How an Antibody Fv Meets a Cupin Domain from Flavihumibacter

What is the target? It is a cupin type-2 domain-containing protein from Flavihumibacter, and the sequence shown may be one domain of it: MLHLNDIPAKEFLPGLFGKMLHGESSTLGVWEIRKGAVIPEHSHVNEQITYITEGELQMTIGGKTTVFGPGNVQVIPPNVPHSGLALTDCRVIDSWTPVREAYR

What is the binder? It is an antibody Fv with a heavy and a light variable domain, and it starts from this sequence, each chain numbered sequentially: VH: EVKLEESGGGLVQPGGSMKLSCAASGFTFELFLMDWVRQSPEKGLEWVAEIFVKSYGYATNYAESVKGRFTISRDDSRSVVYLQMNNLKPEDTGIYYCTGQILRYWGQGTTLTVSS VL: DIVLTQSPASLAVSLGQRATISCRASESLYKGFSSYLNWFQQKAGQPPKFLIYAASSLESGVPARFSGSGSGTDFSLIIHPVEEDDTAVYFCQQTKRDPYTFGGGTKLEIK

Structure prediction before any mutation:
């Protein structure tokens, strides 16, 4: 059993601080995203499930822009382009299947 | 390369008005939260105003000392941030900096002097 | 408002030596995974330049002789070894909550 405090945070992009837990088939990521941080448009083969627990995050997914708040969840299918802008400080939980090798 | 260029400063009498402009380039302007920060010998560096992006209704926040007198706005098609300053006071004197991405990027500043 | 108190107000350091600049916050700046304390350098006649964010993370292009430490309320900016180009005023700044606030500055001179 791991506690989140035992996982070191890493800055993956400016203002995007994450803790990653890699299983055999999936990755769980816990993010703190600083207000004003920009997440450039990207895509990946992994199916992603995004869960906003705190803050307001603008997301553009497949060309559609919306503002996600606490409690919002979204499936991002494989290879769908997506980007983000933190309108406040945010706490976000992502899962990826298969394992997000880029974050190892 | 991020560039921010302020203009519109100068000398103005107390009670007067002035509008500052900030031309931005080198980034996707509509994705950046923008701020004004001022600097004076008496008060040092002082945050003045912020403006959010279109998806957040261009929401704004102001320092208490300027509420009701200053208005921040933006024109995404021109990549410009404005600061309309009304009912100016001597204590508003200083160098005004346009900043982006929560004070990460700074322009060179434009000087406002409020004096009789 | 979060008050940031810097010390010393000025500092003279010999070329090649260590400079240490302190910043104390009136409340903890830690939230989530990091502290919301930044450091800026301002050379005469220039705007502030972003140096360090999250207490210890160097902005791209900042020399490795700059470092930041601390968490919570007590923070330090360390310059080692000090070079001629480091003559400037250094400010700490917080973005934990509105209004964003700055320290009063520390003037560094090379003697």
């Amino acid at each position: 059993m791991l506690h989140l405090n035992d996982i070191p945070a890493k800055e993956f992009l400016p203002g995007l601080f994450g803790k990653m837990l890699h299983g055999e088939s999936s990755t769980l990521g816990v993010w703190e995203i600083r207000k004003g941080a920009v997440i450039p448009e990207h895509s990946h083969v992994n199916e992603q499930i995004t869960y906003i627990t705190e803050g307001e995050l603008q997301m553009t997914i497949g060309g559609k822009t919306t503002v996600f708040g606490p409690g919002n969840v979204q499936v991002i299918p494989p290879n769908v382009p997506h980007s983000g802008l933190a309108l406040t400080d945010c706490r976000v939980i992502d899962s990826w299947t298969p394992v997000r090798e880029a974050y190892r | 390369e991020v560039k921010l260029e302020e203009s519109g400063g100068g000398l103005v009498q107390p009670g007067g008005s002035m509008k500052l402009s900030c031309a931005a380039s080198g980034f996707t302007f509509e994705l950046f939260l923008m701020d004004w920060v001022r600097q004076s010998p008496e008060k040092g560096l002082e945050w003045v105003a912020e403006i959010f992006v279109k998806s957040y209704g261009y929401a704004t926040n102001y320092a208490e000392s300027v509420k009701g007198r200053f208005t921040i706005s933006r024109d995404d098609s021109r990549s410009v941030v404005y600061l309309q300053m009304n009912n100016l006071k001597p204590e508003d004197t200083g160098i005004y900096y346009c900043t982006g991405q929560i004070l990460r990027y700074w322009g060179q500043g434009t000087t406002l002097t409020v004096s009789s | 408002d979060i008050v940031l108190t810097q010390s010393p107000a000025s500092l003279a350091v010999s070329l090649g030596q260590r400079a240490t600049i302190s910043c104390r916050a009136s409340e903890s700046l830690y939230k989530g995974f990091s502290s919301y304390l930044n450091w800026f350098q301002q050379k005469a006649g220039q705007p502030p330049k972003f140096l360090i964010y999250a207490a210890s993370s160097l902005e791209s292009g900042v020399p490795a002789r700059f470092s930041g430490s601390g968490s919570g309320t007590d923070f330090s900016l360390i310059i080692h070894p000090v070079e001629e180009d480091d003559t400037a005023v250094y400010f700490c700044q917080q973005t934990k909550r509105d209004p964003y606030t700055f320290g009063g500055g520390t003037k560094l001179e090379i003697k």

Where do the two meet? The site is mostly strand surface with loops around it. Target F17, V30, V38 and L85 offer greasy contact, while target K19, R34, K35, R91, E11, E32, E56 and D89 bring charge. In the starting model, heavy F52 and I102 lie against target K35, heavy E50 forms a salt bridge with it, and light Y100 hydrogen-bonds to it. Light F33 sits among target F17, V30, W31 and R91, and light K31 pairs with target D89.

Has any of this been measured? No: structures and outcomes alike are computed, so every change in binding described here is a prediction. Each step is compared with the working design, the best found so far.

Had light Y53L and light T95N been swapped in together, would the binder be expected to hold the target more firmly? No, about as firmly as before, so the working design stays. Y53, a framework residue beside CDR2, hydrogen-bonds to target E11; L53 gives that up and rests on target F17 instead. In CDR3, T95 and N95 both only graze target R34. Perhaps the new greasy contact offsets the lost polar one.

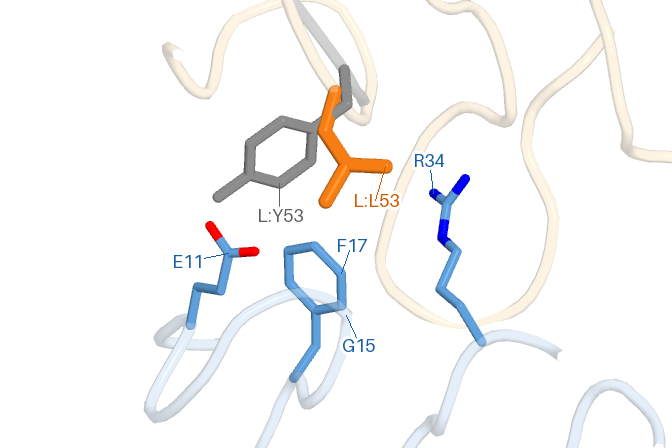
Light Y53L, with the old side chain in gray, the new one in orange, and target residues E11, G15, F17 and R34 in blue. Dashes in these pictures mark polar contacts in a single prediction; some don't hold up in repeat predictions, and the text doesn't count them.

What is the predicted binding outcome of heavy F52Y plus heavy V53G, both in CDR2? A reduction, and neither is kept. F52 lies on target K35; Y52 moves to target L87 and hydrogen-bonds to its backbone. V53 touches target L85, but G53 has no side chain to do so. The likely reason is lost nonpolar contact, though the pair can't be separated.

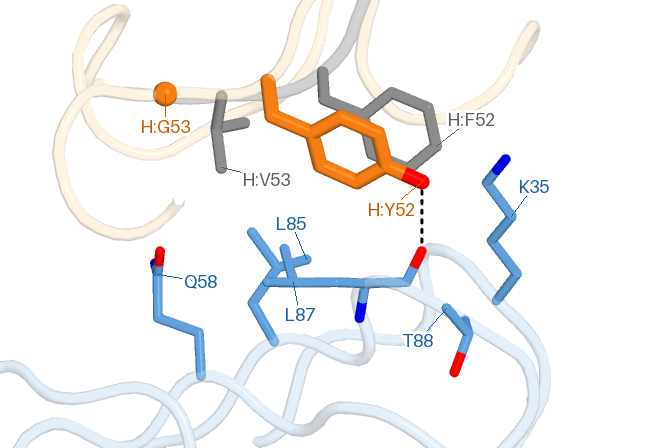
Heavy F52Y and heavy V53G near target K35, Q58, L85, L87 and T88.

Does the model push affinity up or down for heavy I102W plus light F33Y? Down, and by a wide margin, so the working design is unchanged. I102, in CDR3, leans on target K35. F33, in CDR1, touches eight target residues, from L4 to R91, and its backbone hydrogen-bonds to target E32. With both swaps the model finds no reliable placement, so there are no new contacts to explain the drop or to say which swap matters more.

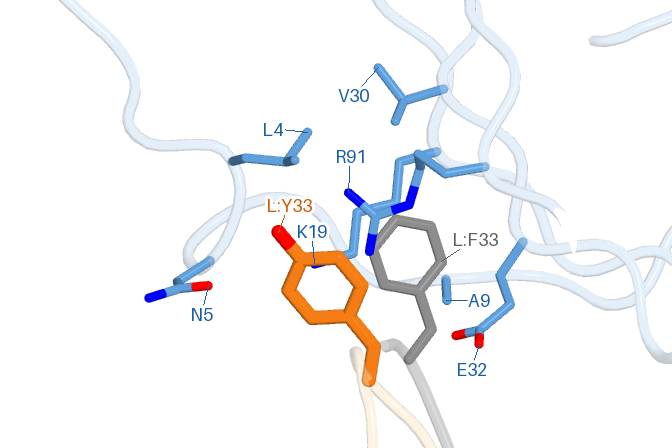
Light F33Y laid onto the earlier design's pose, with target L4, N5, A9, K19, V30, E32 and R91.

Does light F33V plus light A54M hurt the predicted binding? Yes, badly, and the working design stands. V33 is much smaller than F33 and isn't aromatic, so it would probably fill less of the space among target F17, V30 and R91. A54, in CDR2, touches target F17, where M54 would be bulkier. Again no trustworthy pose emerges, so this remains a guess about the pair.

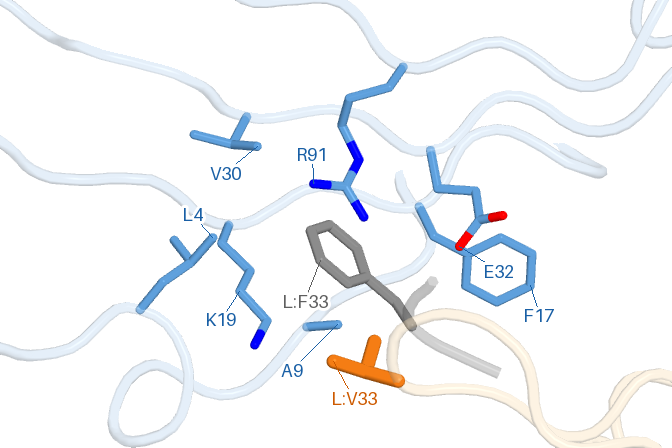
Light F33V laid onto the earlier design's pose, with target L4, A9, F17, K19, V30, E32 and R91.

Stronger, weaker or unchanged: where does the prediction put heavy L31K plus light F33M? Weaker, and neither swap is carried forward. M33 still reaches target F17, K19, V30 and W31, but it loses target L4 and R91 and the backbone hydrogen bond to E32. In heavy CDR1, L31 grazes target V38, Q58 and L85, while K31 grazes only L85. A flexible, non-aromatic side chain may suit the light-chain site less well, but the lysine could share the blame.

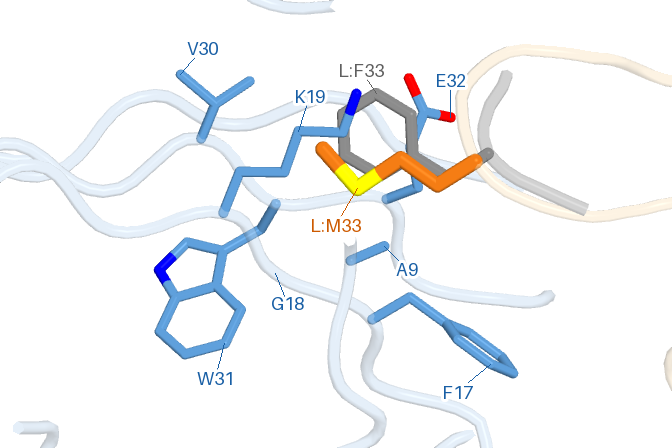
Light F33M near target A9, F17, G18, K19, V30, W31 and E32.

If light F33W and light S35D went in together, would the binder be predicted to grip more firmly? Yes, more firmly, and both join the working design. W33 keeps most of F33's contacts, including target F17, V30 and R91, along with the backbone hydrogen bond to E32. It gives up L4 and gains G18. D35 keeps its backbone hydrogen bond to target R34. Light Y36 also gains a hydrogen bond to target D89, and heavy F52 now reaches L87. The larger aromatic surface of tryptophan plausibly helps, but S35D isn't tested apart from it.

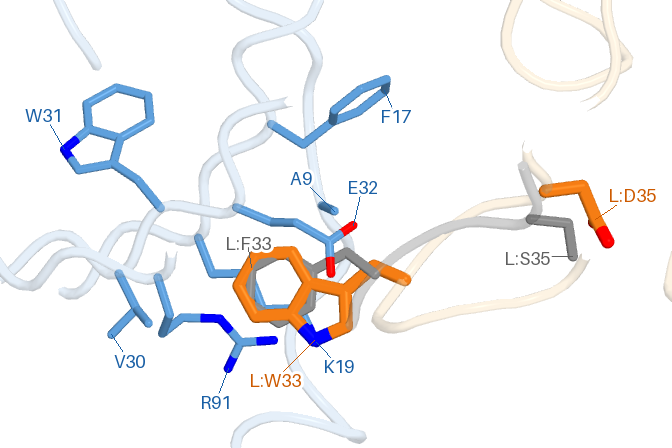
Light F33W and light S35D near target A9, F17, K19, V30, W31, E32 and R91.

What is the expected outcome of heavy Q101W plus light Y53Q? No meaningful shift, so the working design stays. Q101, in CDR3, grazes target G36, A37 and V38; W101 turns to target P14. Q53 trades the hydrogen bond to target E11 for one to the backbone of G15, and touches F17. The hydrogen bonds from light Y36 to D89 and light Y100 to K35 disappear. Gains and losses may simply cancel.

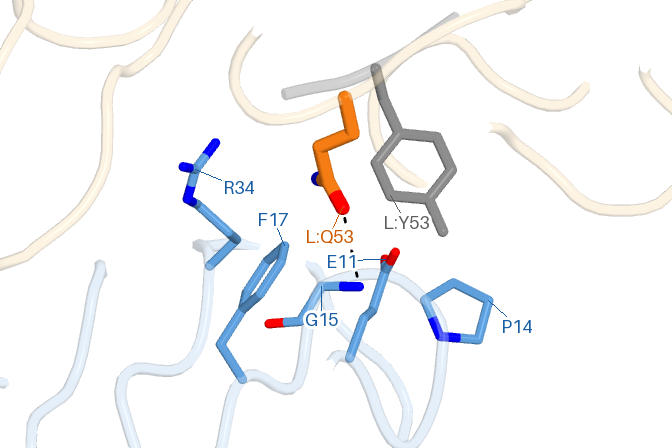
Light Y53Q near target E11, P14, G15, F17 and R34.

Would heavy L31T plus heavy R104Q send the modelled affinity up or down? Down, and the working design is kept. T31 is smaller and more polar than L31, and its slight contact shrinks to target L85 alone. In CDR3, R104 grazes target P14, and Q104 touches nothing steadily. Light S57 also loses its hydrogen bond to target E11. Less nonpolar surface at heavy 31 may contribute.

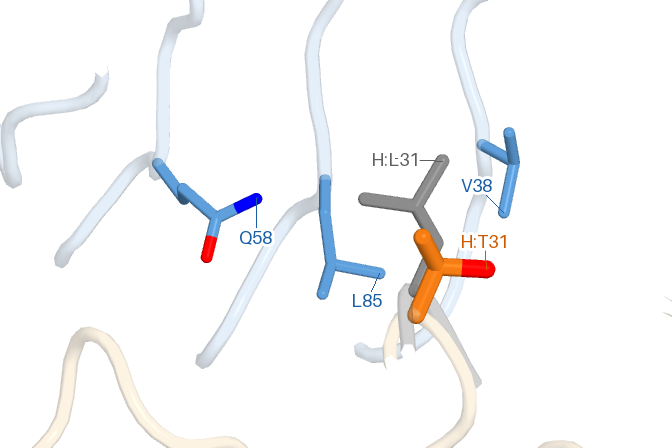
Heavy L31T near target V38, Q58 and L85.

Does heavy F52L plus light S34I harm the computed binding? Yes, severely, so both are dropped. F52 lies across target K35 and L87, and L52 would replace its aromatic ring with a smaller side chain. S34, in light CDR1, hydrogen-bonds to target R34, which I34 cannot do through its side chain. That lost polarity is a plausible cause, but no dependable pose exists to confirm it.

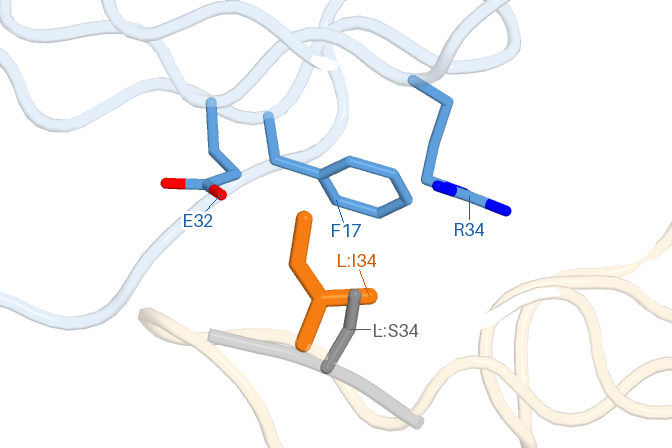
Light S34I near target F17, E32 and R34.

Into which bin does the prediction sort heavy Q101E plus light W33K: stronger, weaker or no change? Much weaker, and the working design remains. K33 would put a positive charge where W33 spreads over target F17, V30 and W31, close to target K19 and R91. Repulsion there is a reasonable suspicion. E101 changes the charge at a residue with only slight contact, and the model settles on no clear pose for the pair.

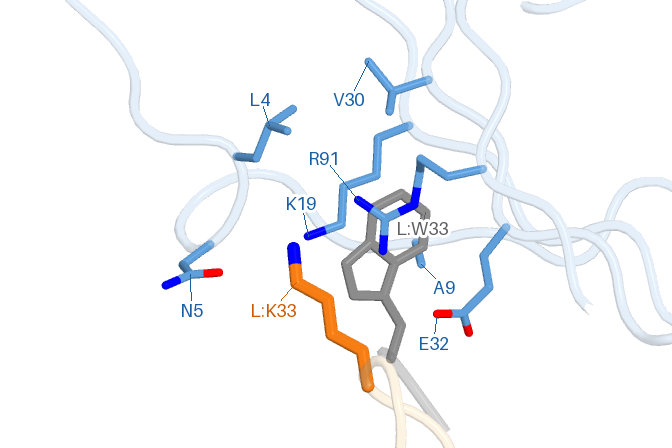
Light W33K laid onto the earlier design's pose, with target L4, N5, A9, K19, V30, E32 and R91.

With heavy F52Y and light Y100H in place, would the binder be predicted to hold on more firmly? No, far less firmly, so neither is kept. Y52 still touches target L87 but leaves K35. Y100, in light CDR3, hydrogen-bonds to that same K35, and H100 makes no steady contact. Weakened contact with K35 from both chains is the likeliest reading. Heavy S55 also leaves target Q58, and light Y36 loses its hydrogen bond to D89.

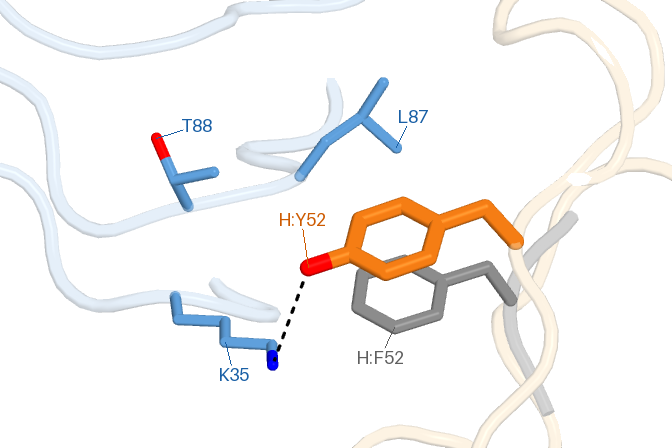
Heavy F52Y near target K35, L87 and T88.

What does the model predict for heavy L31I plus light D98L? An improvement, and both swaps are carried forward. L31 only grazes target V38, while I31 rests firmly against it, one nonpolar side chain on another. Light 98, in CDR3, has no steady target contact with either residue, so the contacts don't show what D98L contributes.

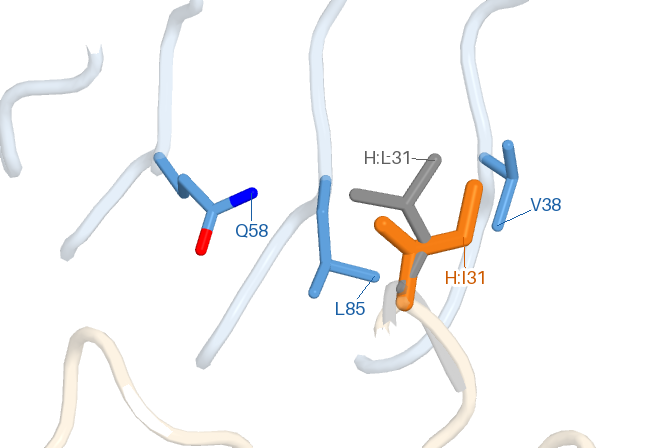
Heavy L31I near target V38, Q58 and L85.

Is the predicted affinity pushed up or down by heavy Y56G plus light G32Q? Down, and steeply, so the working design is unchanged. Y56, in CDR2, covers target E56 and L87; G56 has no side chain and only grazes L85. Q32, in light CDR1, gains contact with target R91. The whole pose shifts, and heavy L33 leaves K35 and L85 for G36. Losing the tyrosine's bulk may be what loosens the fit, but Q32 could also play a part.

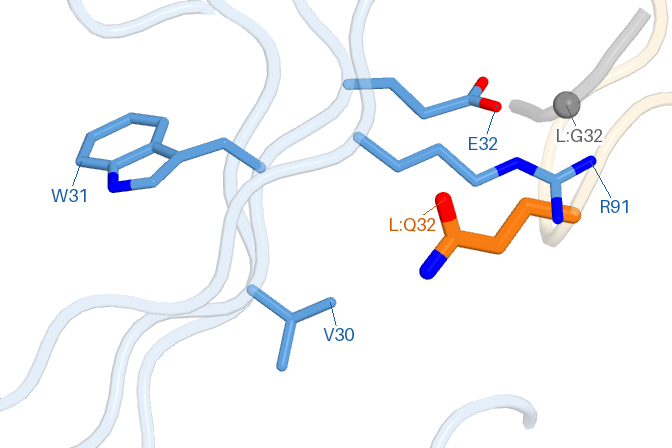
Light G32Q near target V30, W31, E32 and R91.

Does heavy S55N plus light Y100H hurt the modelled binding? Yes, heavily, and neither enters the working design. S55, in CDR2, hydrogen-bonds to target Q58; the larger N55 only skims Q58, T65 and V67. H100 keeps just a faint touch on target K35 in place of the tyrosine's hydrogen bond. Heavy I31 also comes off V38. The two lost hydrogen bonds probably matter, in shares that can't be divided.

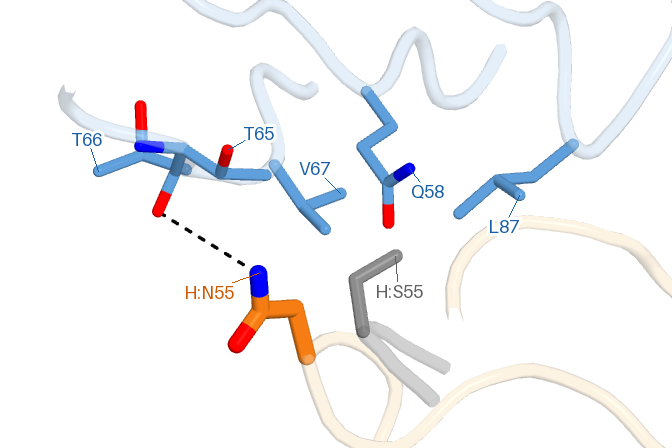
Heavy S55N near target Q58, T65, T66, V67 and L87.

Light S34T plus light S57I: is the predicted binder stronger, weaker or no different? Stronger, and both are adopted. T34 keeps the hydrogen bond to target R34 and the contact with F17. In CDR2, S57 hydrogen-bonds to target E11, whereas I57 rests on F17. Added nonpolar contact with F17 may outweigh the lost polar one. Heavy Q101 also gains a hydrogen bond to the backbone of target G36.

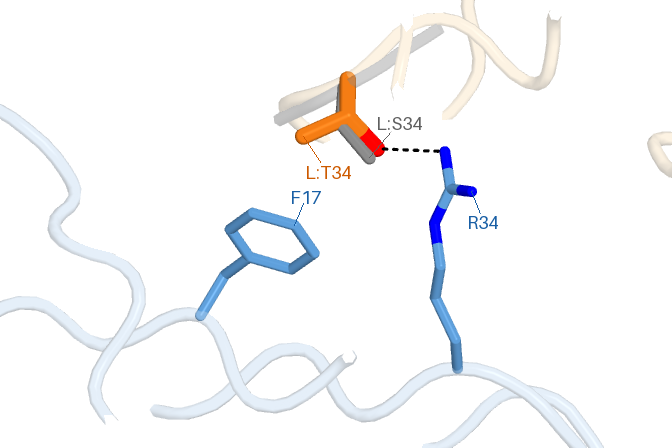
Light S34T near target F17 and R34.

Suppose heavy Q101K and light Y30R were both present: would a firmer hold be expected? No, a weaker one, so the working design stays as it was. Q101 hydrogen-bonds to the backbone of target G36, and K101 makes no steady contact. Light 30, in CDR1, has none before or after. Heavy L33 also leaves target L85. The lost hydrogen bond is a likely factor, though Y30R can't be ruled out.

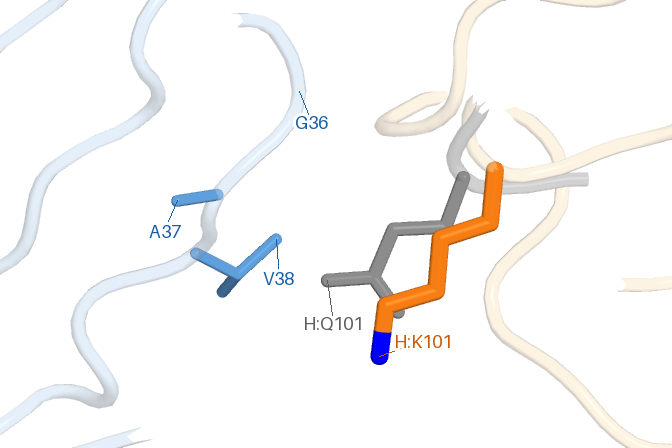
Heavy Q101K near target G36, A37 and V38.

Which design comes out best? It is the starting Fv with heavy L31I and light F33W, S34T, S35D, S57I and D98L, predicted to bind far better than the start: VH: EVKLEESGGGLVQPGGSMKLSCAASGFTFEIFLMDWVRQSPEKGLEWVAEIFVKSYGYATNYAESVKGRFTISRDDSRSVVYLQMNNLKPEDTGIYYCTGQILRYWGQGTTLTVSS VL: DIVLTQSPASLAVSLGQRATISCRASESLYKGWTDYLNWFQQKAGQPPKFLIYAASILESGVPARFSGSGSGTDFSLIIHPVEEDDTAVYFCQQTKRLPYTFGGGTKLEIK

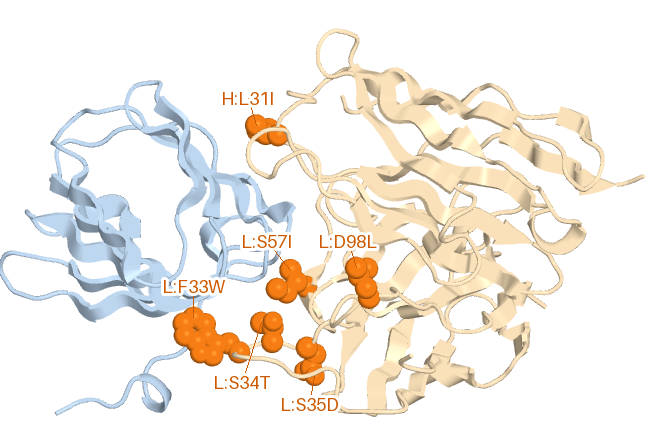
The whole final complex, with the target in pale blue, the binder in pale orange, and the side chains that differ from the start as orange spheres.

What does this target want from a binder? The predictions favor a large aromatic residue at light 33, on target F17, V30, W31 and R91. Tryptophan does best there; valine, methionine, lysine and tyrosine all appear in weaker designs, each with a partner swap. Next to it, light 34 favors a small hydroxyl residue that can hydrogen-bond to target R34, and isoleucine there is best avoided.

Target K35 is the other anchor. Heavy F52 and light Y100 look worth keeping, since tyrosine or leucine at 52 and histidine at 100 occur only in weaker designs. Heavy E50 and light K31 supply salt bridges to K35 and D89, but neither is ever varied, so their value is inferred from contacts alone.

Around these, heavy 31 favors a nonpolar residue facing target V38, not lysine or threonine. Heavy S55 and Y56 seem better left alone, as does V53, where glycine removes a contact. Heavy Q101 suits the final design, with lysine and glutamate both in weaker pairs, though tryptophan was neutral in an earlier one. Light 53 is more forgiving: leucine and glutamine each leave the prediction about level. Because every step joins two swaps, these remain leanings, not isolated effects.